Nanobody design against a Prevent-host-death family protein

The target is a Prevent-host-death family protein from Betaproteobacteria: MDAISVEQLIRSPGKLIEDAENGQLAVITKAGRPLFLAVPFDARLAGEDVHVVVAVRLYESDAVSLGRGARIAGLSISEFIDRLGALQIPVIRYSVEELERELAAFG

The starting nanobody, numbered sequentially along its chain, is: QVQLQESGGGLVQPGGSLRLSCAASGSISDFIDLGWYRQPPGKQREWVATIFFEAQTFYADSVKGRFAISRDNAKNTVYLQMNDLKPEDTAVYYCNAEAGRKESWGQGTQVTVSS

Here is the predicted structure of the unmutated complex.
Amino acid sequence: MDAISVEQLIRSPGKLIEDAENGQLAVITKAGRPLFLAVPFDARLAGEDVHVVVAVRLYESDAVSLGRGARIAGLSISEFIDRLGALQIPVIRYSVEELERELAAFG
Amino acid sequence: QVQLQESGGGLVQPGGSLRLSCAASGSISDFIDLGWYRQPPGKQREWVATIFFEAQTFYADSVKGRFAISRDNAKNTVYLQMNDLKPEDTAVYYCNAEAGRKESWGQGTQVTVSS
């Protein structure tokens, strides 16, 4: 995921377009603060709720934990895992301890 | 609103390292961005680093490759690892957190890089 400052965006918007064409998320920042998340359209997620689209793309980019992704999507953690599985997105970055902590946070 | 307290500042020689800690009085798990800022002597506060969600990190050009921001949600703590320190890194360092359009600032910790 790229960070693009407002100043960089004004000077060269082509980077944001290139990121979108490569299916890469971008965050637009001002003085280090995120203002916008740019999520390119993704045909794999056509017909999904926008919250699910954002959550899946953030998770795929390693930006969010499994638990936070589920919360963004408005899903239980098991439902979110099922959605990731249907898209063949691996859930292998979590240790058993991290997964248990995430499940407890939703408990 | 969360209360923030920085620690780990001090006097260090050029080329040295420090790790700053920012302890939060409550959970930071739902915070979208956490950051470090600094105020050099006689200058305005400037941005240093941001962690976006859990793992996306961004840095000011002056510190890229030398500083690393991280978070530990279980400990409600944000860190700034500062390596290869230079005299121009001398400043009061502040941590910042934003939740629900309300931001919190720490009181700051002094870092002095001097021979």

Every structure shown and every gain, loss or neutral effect reported is a computational estimate, not a measurement.

1. Problem: The binder's Ser29, in CDR1, makes a backbone hydrogen bond with target Arg68. In CDR2, Phe53 rests against target Leu58, Val64, Arg68 and Ile72, and Phe58 against Ala3 and Val27. What do Ser29→Arg, Phe53→Tyr and Phe58→Tyr do together? Solution: They are predicted to destabilize the complex greatly, and the starting design stays. No reliable pose emerges. Positive charge near Arg68 or hydroxyls on nonpolar surfaces could be responsible, but the mutations cannot be separated.

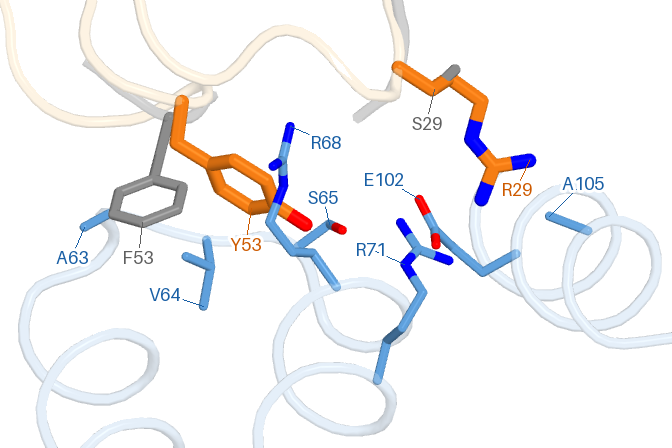
Phe53→Tyr and Ser29→Arg laid onto the earlier pose near target Val64, Arg68 and Arg71, with old side chains gray, new ones orange and target residues blue. Here and below, any dashes link polar atoms that lie close in one sampled model; the text counts only contacts that most of the models share.

2. Problem: Binder Gln56, in CDR2, touches target Met1 and Ala63 and hydrogen-bonds to the Ser61 backbone. How does Gln56→Leu fare? Solution: The calculation strongly disfavors it, and it is dropped. The variant cannot be placed with confidence. Leucine cannot make that hydrogen bond, which may matter in this version of the interface.

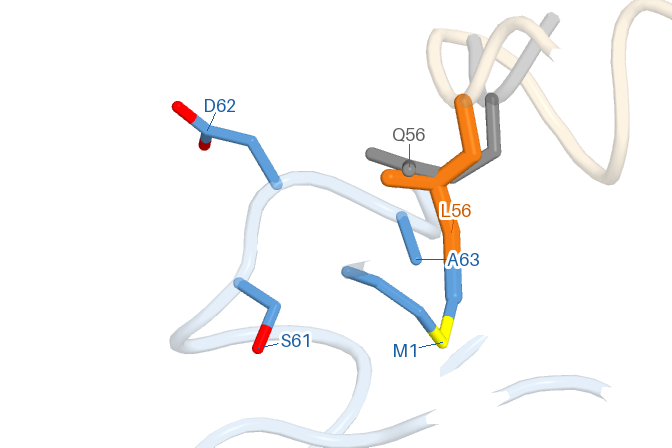
Gln56→Leu with target Met1, Ser61, Asp62 and Ala63.

3. Problem: Binder Phe31, in CDR1, has a backbone hydrogen bond to target Arg68. What follows from Phe31→Tyr? Solution: The variant is predicted to bind more weakly and is set aside. Its pose is uncertain, and the old contact does not explain why an added hydroxyl should hurt.

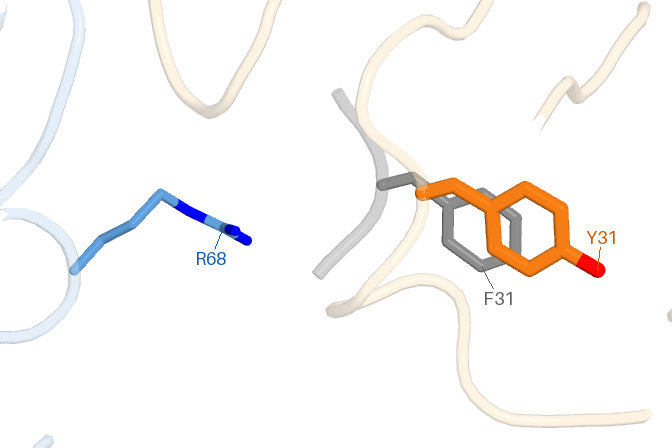
Phe31→Tyr with target Arg68.

4. Problem: Binder Ala55, in CDR2, only grazes target Asp62 and Ala63. What is the effect of Ala55→Ser? Solution: It is predicted to impair binding, so alanine stays. No dependable pose is found, and such faint contacts leave the cause unclear.

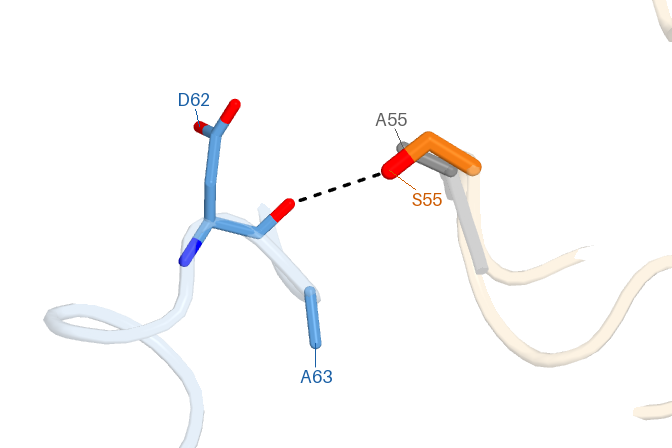
Ala55→Ser beside target Asp62 and Ala63.

5. Problem: In the binder's CDR1, Asp30 forms a salt bridge with target Arg71 and a backbone hydrogen bond with Arg68, while Asp33 lies against Pro34. Phe58 covers target Ala3 and Val27. What comes of Asp30→Glu, Asp33→Val and Phe58→Trp? Solution: The trio is predicted to stabilize the complex greatly and becomes the best design so far. Trp58 keeps the old contacts, reaches Thr29, Gly32 and Pro34, and hydrogen-bonds to the Gly32 backbone. Val33 still meets Pro34, while Glu30 only brushes the two arginines. Binder Phe31, Tyr37 and Gln56 each lose a hydrogen bond. The broader ring and a nonpolar neighbor for proline plausibly outweigh these losses, though no single mutation can be credited.

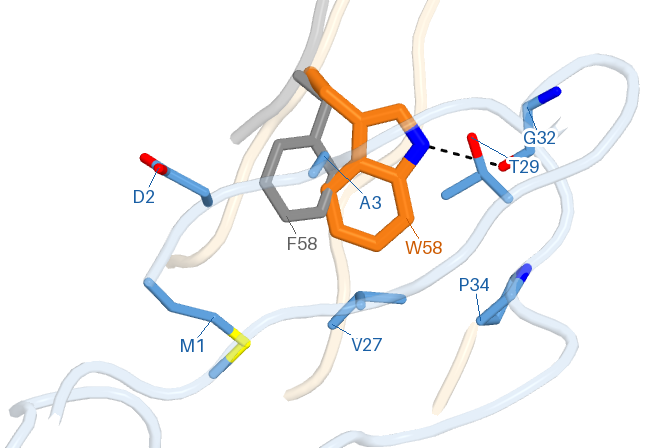
Phe58→Trp with target Ala3, Val27, Thr29, Gly32 and Pro34.

6. Problem: Binder Phe53 spans target Leu58, Val64, Arg68 and Ile72. How does Phe53→Ile compare with the best design so far? Solution: This mutation is predicted to be deleterious and is not kept. Ile53 holds Leu58 and Val64 but loses Arg68 and Ile72, although binder Glu54 gains contact with Val64. A side chain that branches close to the backbone probably covers too little of this patch.

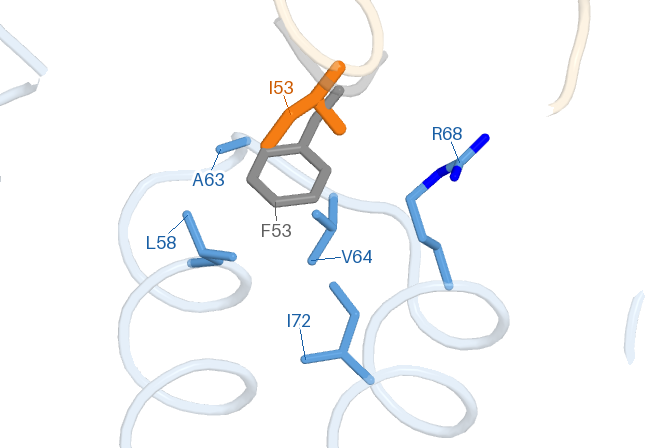
Phe53→Ile among target Leu58, Val64, Arg68 and Ile72.

7. Problem: Binder Phe31 now has only glancing contact with target Arg68. What happens with Phe31→Asn? Solution: The predicted effect is neutral, and phenylalanine is retained. Asn31 is just as peripheral, and binder Glu30 gains a salt bridge with target Arg71. The ring appears to contribute little directly.

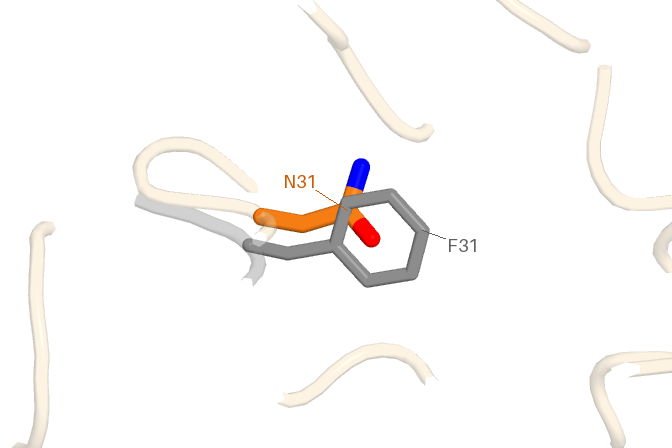
Phe31→Asn, with no target residue near enough to draw.

8. Problem: In the binder's CDR2, Thr50 and Trp58 both hydrogen-bond to the target's Gly32 backbone, and Trp58 also covers Ala3, Val27, Thr29 and Pro34. Glu54 lies against target Arg68 in a salt bridge. What do Thr50→Ile, Glu54→Gln and Trp58→Phe produce? Solution: Much weaker binding is predicted, and all three are discarded. There is no trustworthy pose. The set removes two hydrogen-bond donors and a negative charge, any of which could matter.

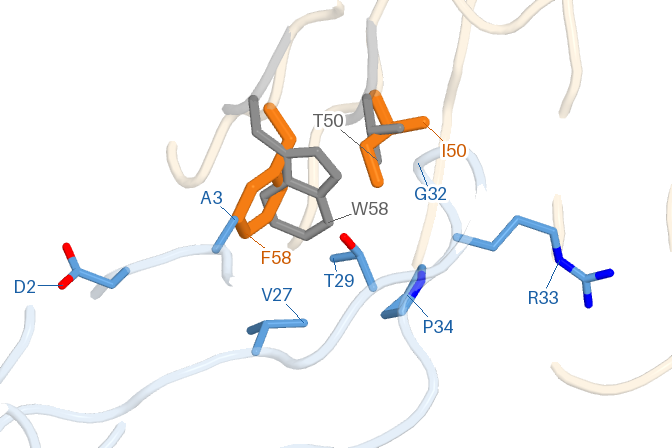
Trp58→Phe and Thr50→Ile laid onto the earlier pose near target Val27, Thr29, Gly32 and Pro34.

9. Problem: Binder Glu98, in CDR3, forms a salt bridge with target Arg33. Where does Glu98→Leu lead? Solution: The calculation neither favors nor disfavors it, so glutamate stays. Leu98 makes no lasting contact with the target. The bridge seems dispensable, perhaps because binder Glu103 can also pair with Arg33.

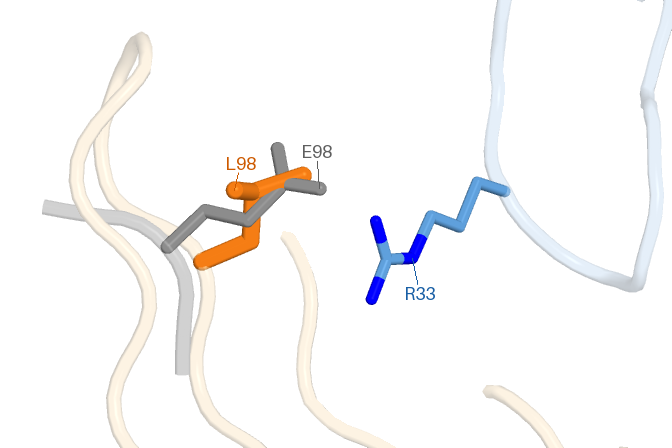
Glu98→Leu near target Arg33.

10. Problem: Binder Ile32, in CDR1, only just reaches target Arg68. What does Ile32→Asp do? Solution: It is predicted to improve binding and is carried forward into the best design so far. Asp32 forms a salt bridge with Arg68. The likely benefit is that a nearly idle nonpolar side chain now complements the target's positive charge.

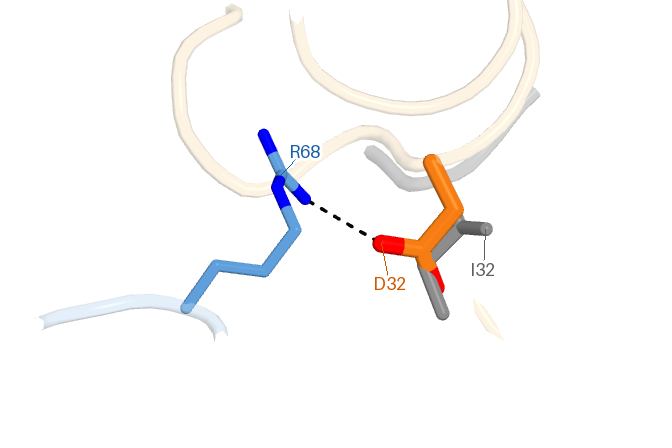
Ile32→Asp with target Arg68.

11. Problem: Binder Phe31 still skims target Arg68. How is Phe31→Arg judged? Solution: It is predicted to be highly deleterious and is left out. Arg31 presses against Arg68, which loses its salt bridge to binder Asp32 and its hydrogen bond to the Ser29 backbone. Binder Phe52 also parts from target Met1. Since uncharged asparagine is tolerated here, repulsion between the arginines is a reasonable explanation.

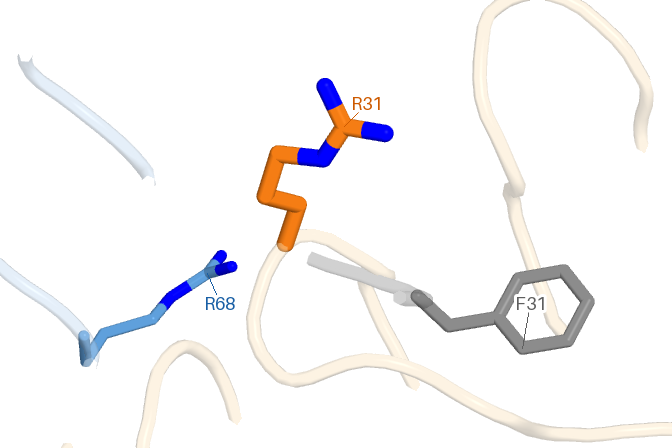
Phe31→Arg beside target Arg68, with the old binder laid onto the new pose.

12. Problem: In the best design so far, binder Glu30 makes a salt bridge with target Arg71. What results from the reversion Glu30→Asp? Solution: Predicted binding is about unchanged, and Glu30 remains. Asp30 makes the same bridge, suggesting that either acid can reach its partner.

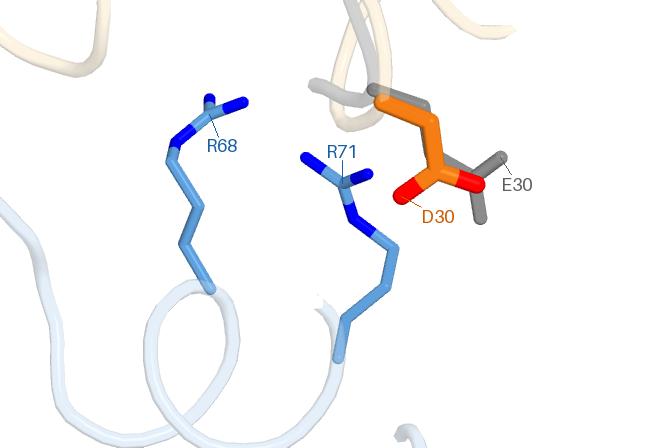
Glu30→Asp with target Arg68 and Arg71.

13. Problem: Binder Gln56 now touches target Met1 and Ala63 without the hydrogen bond to Ser61. What about Gln56→Phe? Solution: This is predicted to be neutral and is not adopted. Phe56 lies against Met1, Asp2, Ala3 and Val27, and binder Glu54 gains a backbone hydrogen bond with Ala63, yet these contacts bring no net gain. The contrast with leucine in round 2 may reflect the different shape, or the fact that glutamine's hydrogen bond is already gone.

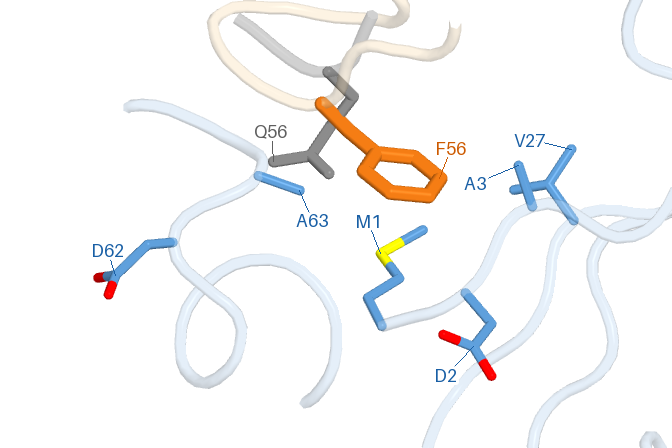
Gln56→Phe with target Met1, Asp2, Ala3, Val27 and Ala63.

14. Problem: Binder Glu30 pairs with target Arg71, and Phe52, in CDR2, sits on Met1, Val27 and Pro34. Glu54 contacts target Val64, hydrogen-bonds to the Ser65 backbone and forms a salt bridge with Arg68. How do Glu30→Asp, Phe52→Ser and Glu54→Asn perform? Solution: The combination is heavily disfavored by the calculation and goes no further. No convincing pose is obtained. Because Glu30→Asp alone is neutral, suspicion falls on losing the ring at 52, the acid at 54, or both.

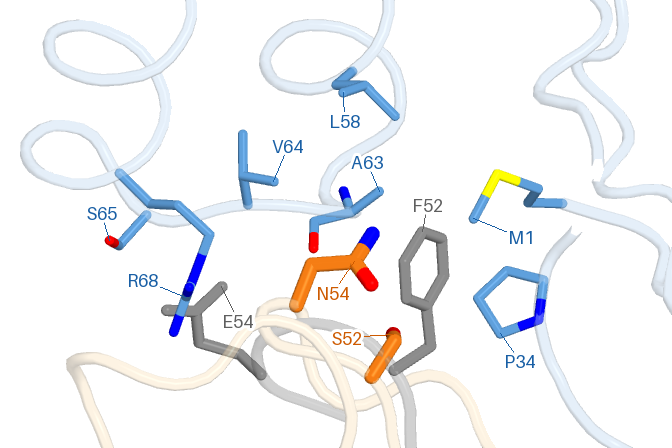
Glu54→Asn and Phe52→Ser laid onto the earlier pose near target Met1, Pro34, Ser65 and Arg68.

15. Problem: Binder Phe53 contacts target Leu58, Val64 and Ile72 as well as the positively charged Arg68. What is the outcome of Phe53→Asp? Solution: A large destabilization of the complex is predicted, so Phe53 stays. The variant finds no reliable placement. Burying a charge among nonpolar residues probably costs more than the nearby arginine can repay.

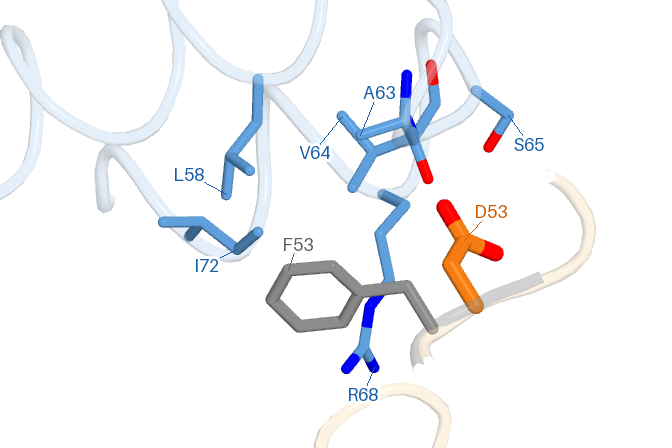
Phe53→Asp among target Leu58, Val64, Arg68 and Ile72.

16. Problem: With binder Phe53 on that same patch of target Leu58, Val64, Arg68 and Ile72, what does Phe53→Leu give? Solution: The variant is predicted to bind about as tightly, and the best design so far stands. Leu53 keeps Leu58, Val64 and Arg68 but misses Ile72, and binder Phe52 loses target Val27. Unlike isoleucine, leucine branches farther out and still reaches Arg68, which may be why it suffices.

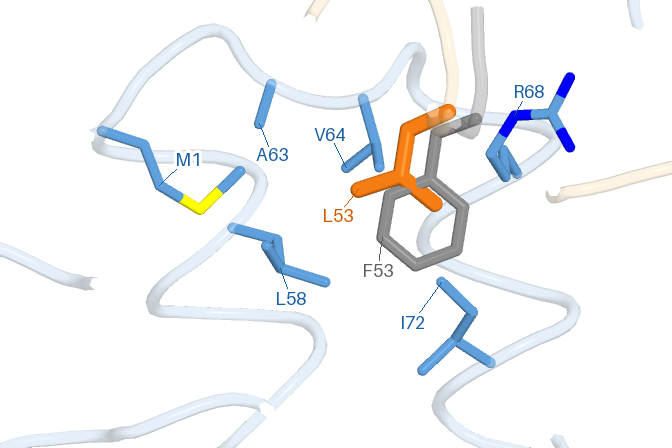
Phe53→Leu among target Leu58, Val64, Arg68 and Ile72.

The best design overall comes from round 10 and carries Asp30→Glu, Ile32→Asp, Asp33→Val and Phe58→Trp. It is predicted to bind much more tightly than the start, with moderate confidence in the modelled interface.

Its sequence is: QVQLQESGGGLVQPGGSLRLSCAASGSISEFDVLGWYRQPPGKQREWVATIFFEAQTWYADSVKGRFAISRDNAKNTVYLQMNDLKPEDTAVYYCNAEAGRKESWGQGTQVTVSS

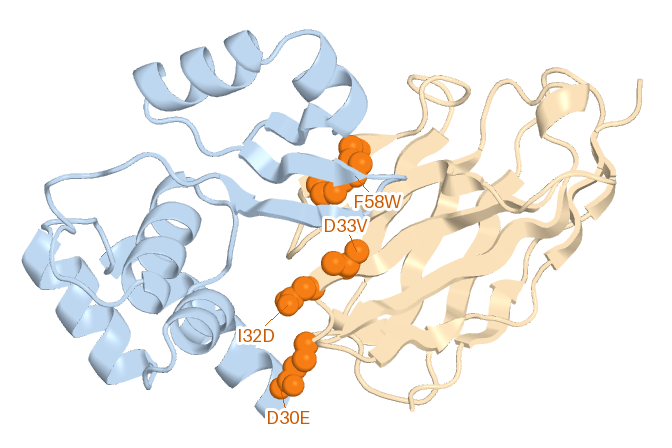
The whole final complex, with the target pale blue, the binder pale orange and side chains that differ from the start as orange spheres.

For this target, the predictions favor acids facing its helical arginines: aspartate at binder position 32 and glutamate at 54 for Arg68, and either acid at 30 for Arg71. They also favor phenylalanine or leucine at binder position 53, against target Leu58 and Val64. Around target Val27, Gly32 and Pro34, the preferred design uses nonpolar Val33, aromatic Phe52 and Trp58, and hydrogen bonds from Thr50 and Trp58 to the Gly32 backbone. These residues, like Glu54, are tested only in combinations, so their individual worth is less certain.

The calculations argue against positive charge beside target Arg68, and against aspartate or isoleucine at binder position 53. Tyr31, Ser55 and Leu56 are also disfavored in the starting binder, for less clear reasons. Extra contacts from position 56 bring no predicted gain, and the salt bridge from Glu98 to target Arg33 appears optional.